# Shaping a nanobody against a Negativicutes thioesterase domain

Our target is a thioesterase domain-containing protein from Negativicutes: MDFPLTQRQQEIIRFYHLNPFIEYLHAAVVPKPDGTVELRLTIEPEHTNLYNIVHGGVLMTLVDTAMGAAALARNKKVVTMSLSMDFMHAVPLAKTIIATGICLHDGKHAMTLESEIKDEDGKIYAKGHGTFYVLGKFLEDEE

Our starting nanobody is: DVQLQASGGGSVQAGGSLRLSCVASQNVLANAQAGWYRQVPGSQRERVALIGTYRTYYAGSVEGRFTISRDNAKNSIYLQMNNLKPEDSAVYYCRALYYSDYWGQGTQVTVSS

Backbone model:
């Protein structure tokens, strides 16, 4: 890690690494120097169906989580209101995929975000768009 | 700057045991999901065992024979491998999922008939 993590970044990592569903997926939560948060997942057999094609729900979970993490990075605790996905390419077994949330609108009561599923070479496999309801601050003691 | 150092591999006859160790240069194993993968030349890496906060996962082919454990004070994970079979021969890699996806350099396990 080539940069110091802020308190908020440390709490985002803790929040997701204590999440039983994220542990079940074997996903990594990677904060970046520019303040974004990546979700990284290497595809394993339990992520795939009988034809070794990644379940769309796994990709939806990564996109939803990456968008939620982007909201937390802006100190906002959110719940998903809507999520739409475009699946463009099948993700093969053993591929490492990356999802990063990008905030499109940061409103007082609602946020609009997007995220893409890419591999390490930059090929895009899927894209999601979501709206989120703001429940309050993620960390109450921050300025 | 994070390094995972795997050790403990070697040659053993079928039915034998080995204990693999993986030590991190920084504290990346304490609150992370971590584990062991293996690879035979020409094949993809496959998961052998993972240890997390809530669950431990094993490949079906090793369940009941291998045990993963973690020592947070020593920044280490271990793989106790009992009743080894020739098909267990591979390079074993440790992995940590904290801040990023970290891999060790591997340690060779060779099981002869």
């Amino acid at each position: 890690m080539d940069f110091p993590l802020t308190q908020r970044q440390q709490e985002i990592i803790r929040f997701y690494h204590l999440n039983p569903f994220i542990e079940y997926l074997h996903a990594a939560v990677v904060p970046k120097p520019d303040g974004t948060v990546e979700l990284r997942l290497t595809i394993e057999p339990e992520h795939t169906n009988l034809y070794n094609i990644v379940h769309g729900g796994v990709l939806m979970t990564l996109v939803d989580t990456a968008m939620g993490a982007a909201a937390l990075a802006r100190n906002k605790k959110v719940v998903t209101m809507s999520l739409s996905m475009d699946f463009m390419h099948a993700v093969p077994l053993a591929k490492t995929i990356i999802a990063t949330g990008i905030c499109l609108h940061d409103g007082k009561h609602a946020m609009t975000l997007e995220s893409e599923i890419k591999d390490e070479d930059g090929k895009i496999y899927a894209k999601g768009h979501g709206t989120f309801y703001v429940l309050g601050k993620f960390l109450e003691d921050e300025e | 700057d994070v390094q995972l150092q795997a050790s403990g591999g070697g040659s053993v006859q079928a039915g034998g045991s080995l204990r693999l160790s993986c030590v991190a240069s920084q504290n990346v194993l304490a609150n992370a999901q971590a584990g062991w993968y293996r690879q035979v030349p020409g094949s993809q890496r496959e998961r052998v065992a993972l240890i997390g906060t809530y669950r431990t996962y094993y490949a079906g082919s090793v369940e009941g024979r291998f045990t993963i454990s973690r020592d947070n004070a020593k920044n280490s994970i271990y793989l106790q491998m009992n009743n080894l079979k020739p098909e267990d021969s591979a390079v074993y890699y440790c992995r940590a999922l904290y801040y990023s996806d970290y891999w060790g350099q591997g340690t060779q396990v060779t099981v002869s008939s």

Residues are numbered sequentially along each chain, without an antibody numbering scheme. The site on the target includes helical residues such as Ile13, His17, Leu18, Pro20 and Glu23, a loop carrying His26, and a strand running from Ala28 to Pro31, along with the acidic Glu44 and Glu46. Every structure and outcome here is computed, and none has been checked by experiment. We begin with a design that the modelling cannot place on the target with confidence.

## 1. Y99D

Y99D, in CDR3, gives a predicted gain. The nanobody now takes up a defined position, with Asp99 against the target's Leu5. With no reliable earlier structure to compare, we can only suspect that tyrosine suited this spot poorly. We keep Asp99.

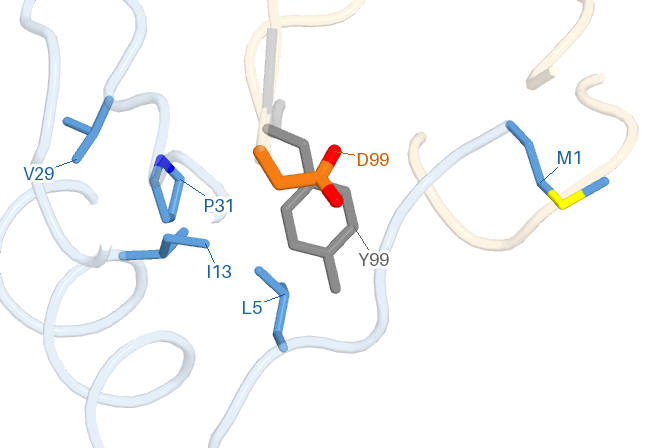
Y99D near target Leu5 and Ile13, with the old side chain gray, the new one orange and the target's residues blue. The close-ups each come from a single predicted structure, whose polar contacts are dashed; the text follows the consensus of the predictions, so the two can differ.

## 2. R55N and Y98D

Pairing R55N in CDR2 with Y98D in CDR3 makes a much poorer predicted binder. Arg55 had rested on target Tyr24 and Tyr98 on target Ile13, and their backbones hydrogen-bonded to Glu23 and His17, respectively. With both side chains shortened, the placement becomes uncertain. Either replacement could be responsible, and we keep neither.

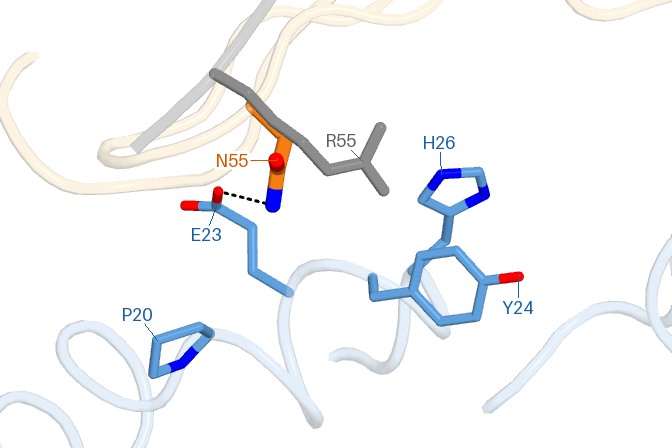
R55N with target Glu23 and Tyr24.

## 3. Y54F and L97I

With Y54F in CDR2 and L97I in CDR3, predicted affinity is much higher. Phe54 gives up tyrosine's hydrogen bond to the target's Leu18 backbone but still covers Leu18, Pro20 and Glu23.

Ile97 loses leucine's backbone bond to target His17 and adds Ala27 to its contacts with His26 and Ala28. Next door, Tyr98 now lies against His17 and pairs its backbone with target Val29, while Asp99 leaves Leu5. CDR3 may be better seated, but we cannot divide the credit. Both replacements go forward.

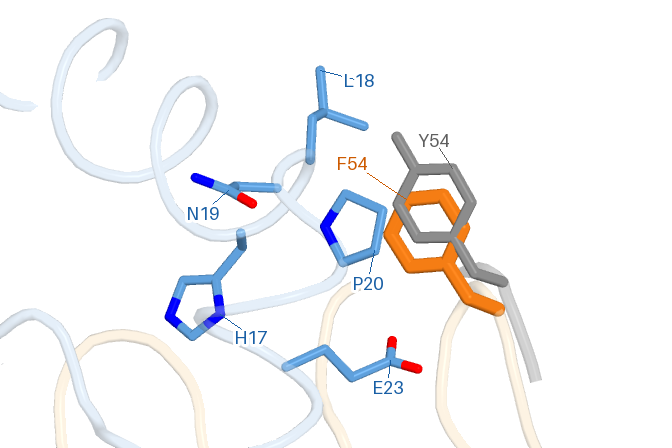
Y54F with target Leu18, Pro20 and Glu23.

## 4. F54V and Y98H

F54V together with Y98H is computed to be strongly unfavorable. Val54 falls short of target Leu18, and His98 keeps its backbone bonds but no longer packs against target Ile13 or His17. The binder's Thr53 gains a hydrogen bond to Glu23 as Arg55 loses one. Reduced packing at either replaced position could explain the result, and we drop the pair.

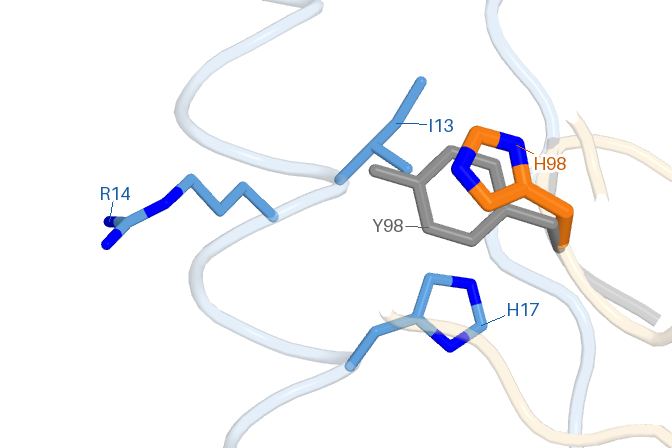
Y98H with target Ile13, Arg14 and His17.

## 5. F54L

On its own, F54L brings a large predicted loss. Phenylalanine spanned the target's Leu18, Pro20 and Glu23, whereas leucine leaves us without a dependable model of the complex. Leucine is also hydrophobic, so shape probably matters here. Phe54 stays.

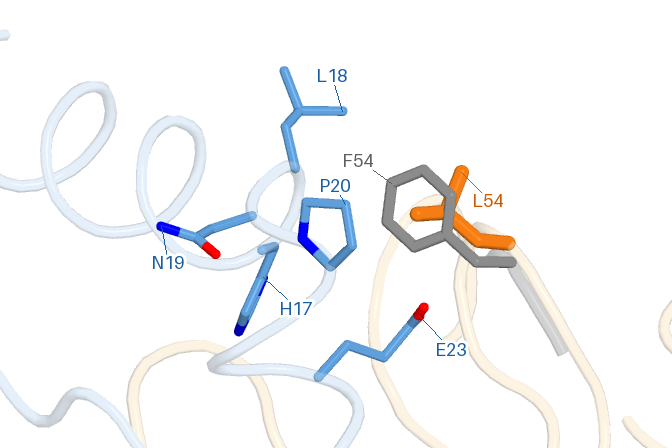
F54L beside target Leu18, Pro20 and Glu23.

## 6. Y57W

Y57W, in CDR2, leaves predicted affinity essentially unchanged. Tyr57 had no persistent contact with the target, and the larger tryptophan only grazes target Glu46. Meanwhile the binder's Gln33 loses its bond to the Glu23 backbone. Position 57 seems peripheral, and we retain tyrosine.

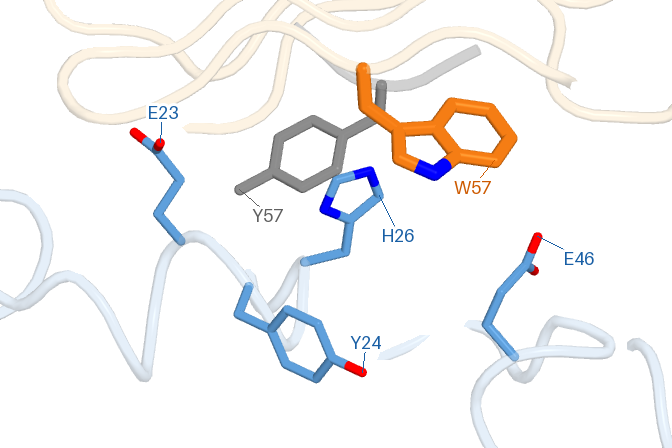
Y57W with target His26 and Glu46.

## 7. F54A

The F54A variant is a far poorer predicted binder. Only a methyl group remains of the side chain that covered target Leu18, Pro20 and Glu23, and the nanobody can no longer be placed reliably. That ring looks like an anchor, and we keep it.

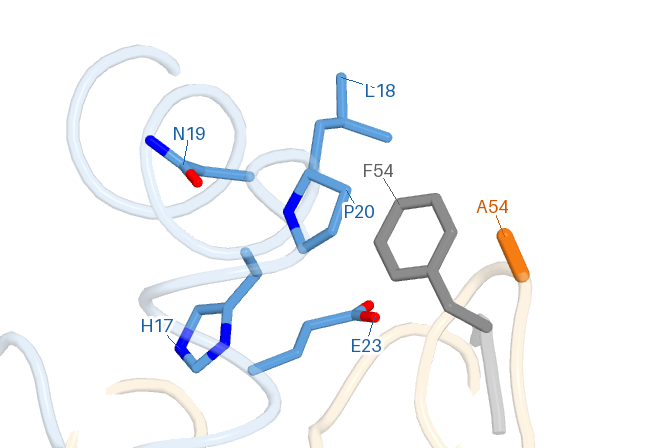
F54A near target Leu18, Pro20 and Glu23.

## 8. D99Y

Restoring tyrosine with D99Y sends predicted affinity much lower. Asp99 by now sits against target Ile13, and tyrosine touches both Ile13 and Leu5. Yet Tyr98 loses its backbone pairing with target Val29, and the binder's Gln44 leaves target Leu93. The bulky ring may win local contact at the cost of shifting the loop. Asp99 remains.

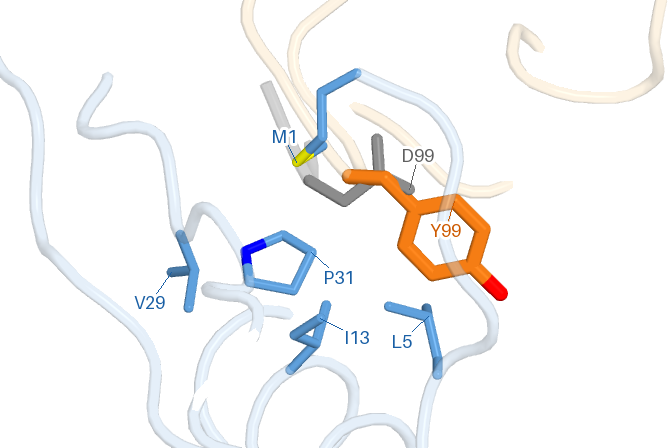
D99Y with target Leu5, Ile13 and Val29.

## 9. T53N

T53N, in CDR2, is computed to be favorable. Threonine offered only a backbone hydrogen bond to target Glu23. Asparagine keeps it, and its longer side chain also bonds to the backbone of target His17, while Arg55 settles against target Tyr24. The amide plausibly fastens CDR2 more firmly to the helical surface. This variant becomes the best design so far.

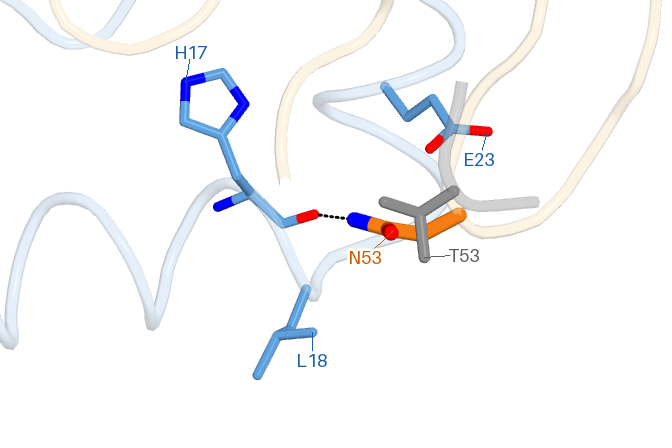
T53N with target His17, Leu18 and Glu23.

## 10. S100G

For S100G, in CDR3, the prediction is neutral. Serine and glycine both just brush the target's Ala28 and Val30, so the hydroxyl apparently contributes little. We stay with serine.

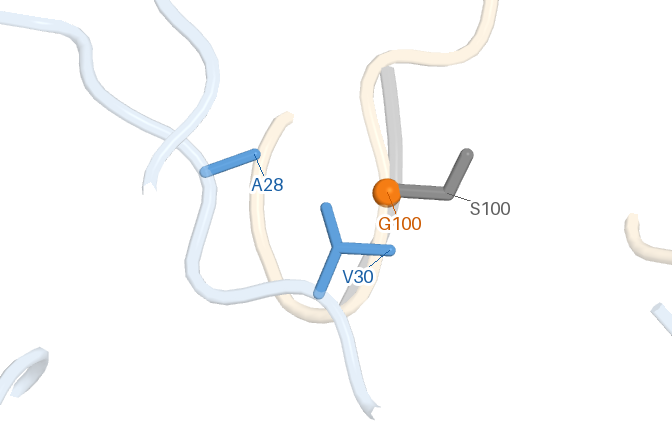
S100G beside target Ala28 and Val30.

## 11. L50N and T56I

L50N and T56I, both in CDR2, make no appreciable difference to predicted affinity. Leu50 packed against target His26, which Asn50 hardly reaches, and neither residue at 56 engages the target steadily. The binder's Arg47 takes over from Arg95 in bonding to His26, and Arg55 leaves target Tyr24. The surroundings of His26 seem able to rearrange, but we carry neither replacement forward.

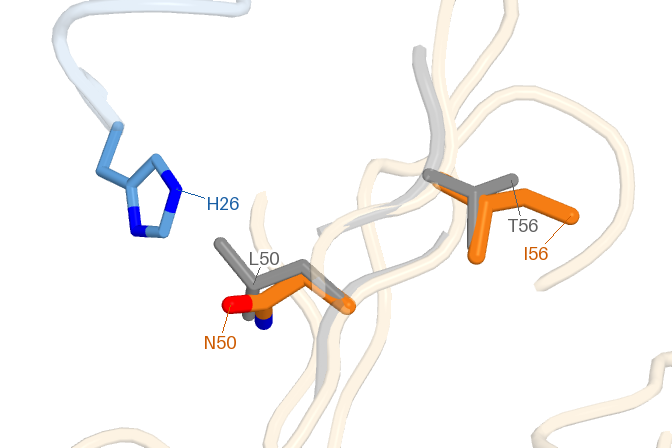
L50N and T56I, shown with target His26.

## 12. F54I

A large predicted loss follows F54I. Isoleucine holds on to target Pro20 and Glu23 but misses Leu18, which Asn53 now touches instead. Farther away, the binder's Tyr37 and Arg95 lose their bonds to target His26 as Arg47 gains one. A branched side chain seems a poor substitute for a flat ring, so we keep Phe54.

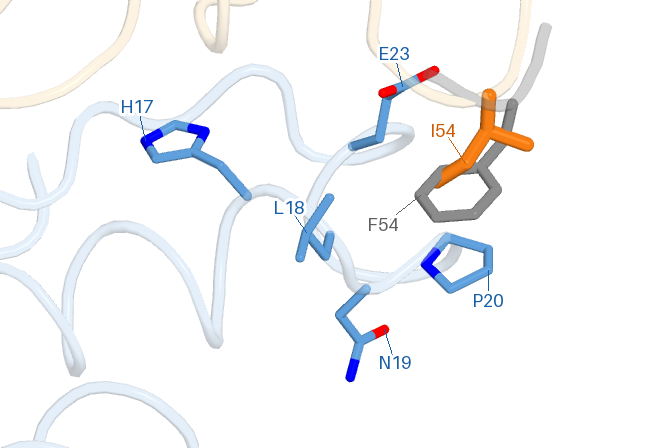
F54I with target Leu18, Pro20 and Glu23.

## 13. F54W

With F54W, predicted affinity is lower, though the drop is smaller than with the aliphatic residues. Tryptophan retains phenylalanine's contacts with target Leu18, Pro20 and Glu23 and even adds a hydrogen bond to the Leu18 backbone. These contacts do not explain the decline, and phenylalanine stays.

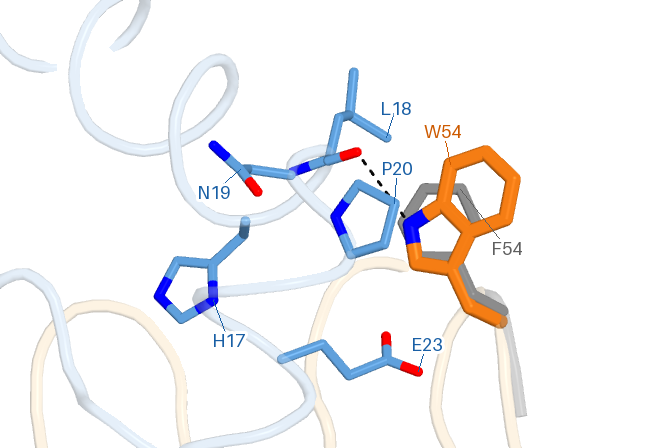
F54W against target Leu18, Pro20 and Glu23.

## 14. F54Y and I97L

Returning to the starting residues with F54Y and I97L yields a poorer predicted binder. Tyr54 regains its bond to the target's Leu18 backbone, Leu97 loses touch with target Ala27, and Tyr57 bonds to target Glu46. As with tryptophan, extra hydrogen bonding does not ensure a predicted gain, although we still cannot separate the two replacements. Phe54 and Ile97 remain.

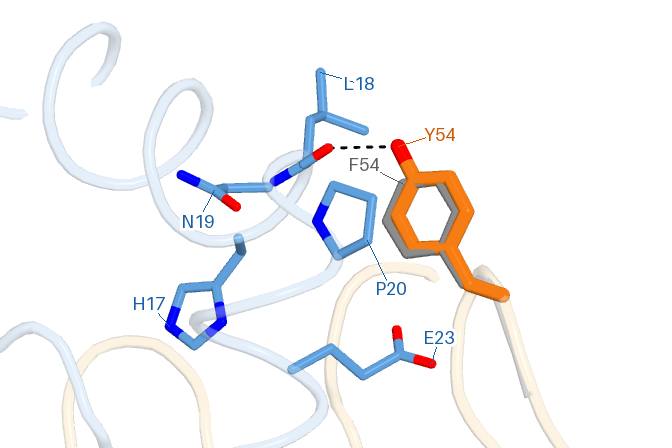
F54Y with target Leu18, Pro20 and Glu23.

## 15. R95N and D99S

In CDR3, R95N with D99S is computed to be highly unfavorable. Asn95 still bonds to target His26 but, being neutral, cannot keep arginine's salt bridge to Glu44. The binder's Arg47 also loses its bridge to Glu46, though Tyr57 bonds there. Ser99 exchanges aspartate's packing on target Ile13 for glancing contacts with it and nearby residues. Lost charge pairing and a looser loop are both plausible causes, and we discard both replacements.

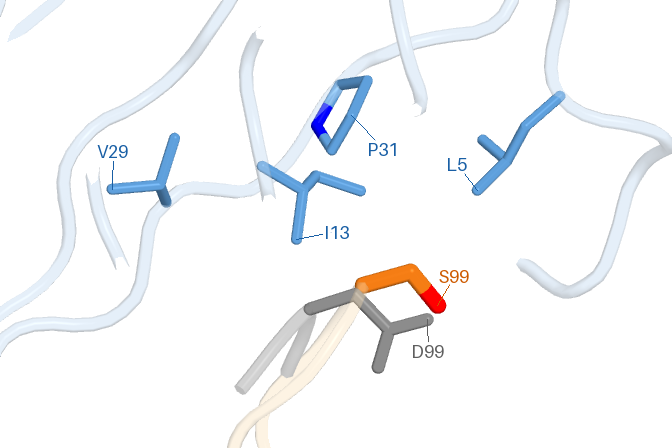
D99S among target Leu5, Ile13, Val29 and Pro31.

## 16. F54M

Predicted affinity is far lower with F54M. Methionine, like valine and isoleucine, touches target Pro20 and Glu23 without covering Leu18. Asn53 again contacts that leucine, and Ile97 slips off target Ala27. Even a long, flexible hydrophobic chain appears unable to stand in for the ring, so Phe54 stays.

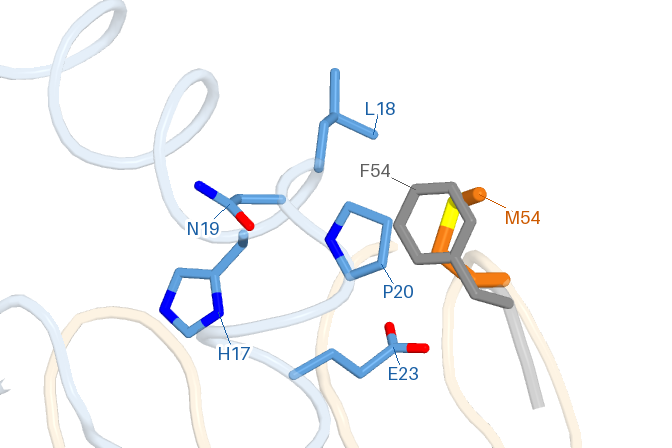
F54M near target Leu18, Pro20 and Glu23.

## 17. Y98N

Y98N produces a large predicted loss. The backbone bonds to target His17 and Val29 survive, but the ring's packing on Ile13 and His17 disappears. Ile97 also leaves target Ala27, and Arg47 replaces Tyr37 and Arg95 in bonding to target His26. Because this replacement comes alone, it points to the tyrosine side chain itself as important, and we keep it.

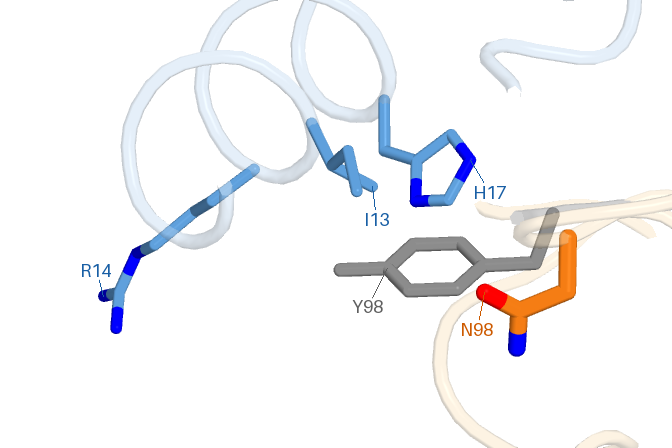
Y98N with target Ile13, Arg14 and His17.

## The final design and what the target wants

The best design overall is variant 9, which carries T53N, Y54F, L97I and Y99D. It is a far better predicted binder than the start, and its interface is modelled with confidence.

Its sequence is: DVQLQASGGGSVQAGGSLRLSCVASQNVLANAQAGWYRQVPGSQRERVALIGNFRTYYAGSVEGRFTISRDNAKNSIYLQMNNLKPEDSAVYYCRAIYDSDYWGQGTQVTVSS

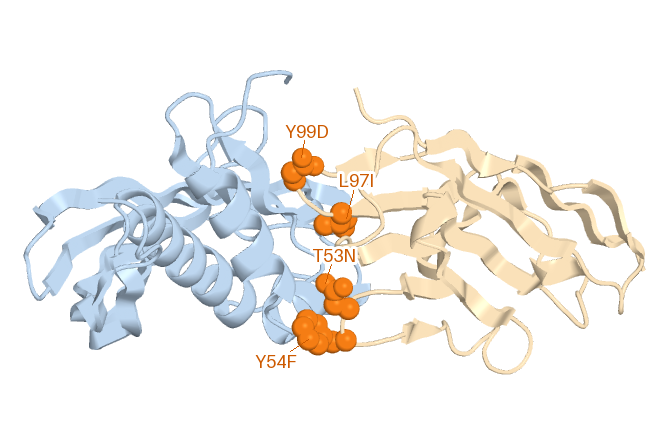
The final complex, with the target pale blue, the binder pale orange and side chains that differ from the start as orange spheres.

The predictions favor two aromatic anchors on the binder. Position 54 does best as phenylalanine, lying across target Leu18, Pro20 and Glu23. Tryptophan is poorer in the models, and the aliphatic residues tried are much poorer. Position 98 favors tyrosine, with its ring against target Ile13 and His17 and its backbone paired with Val29. Every variant with a smaller residue there brings a large predicted loss.

Beside these anchors, the predictions favor an asparagine at 53 that reaches the target's His17 backbone, and aspartate over bulky tyrosine at 99. Isoleucine at 97 fits along target His26 to Ala28, though its benefit is seen only together with Phe54. The binder's Gln33 and Tyr37 bond to His26, Arg55 lies on Tyr24, and Arg47 and Arg95 meet the acidic patch of Glu44 and Glu46. Those arginines look worth keeping, although none is tested alone. Positions 50, 56, 57 and 100 tolerate the replacements tried.

Above all, the predictions favor preserving the two rings and the CDR3 backbone pairing, and avoiding added bulk or hydrogen bonds that come at their expense.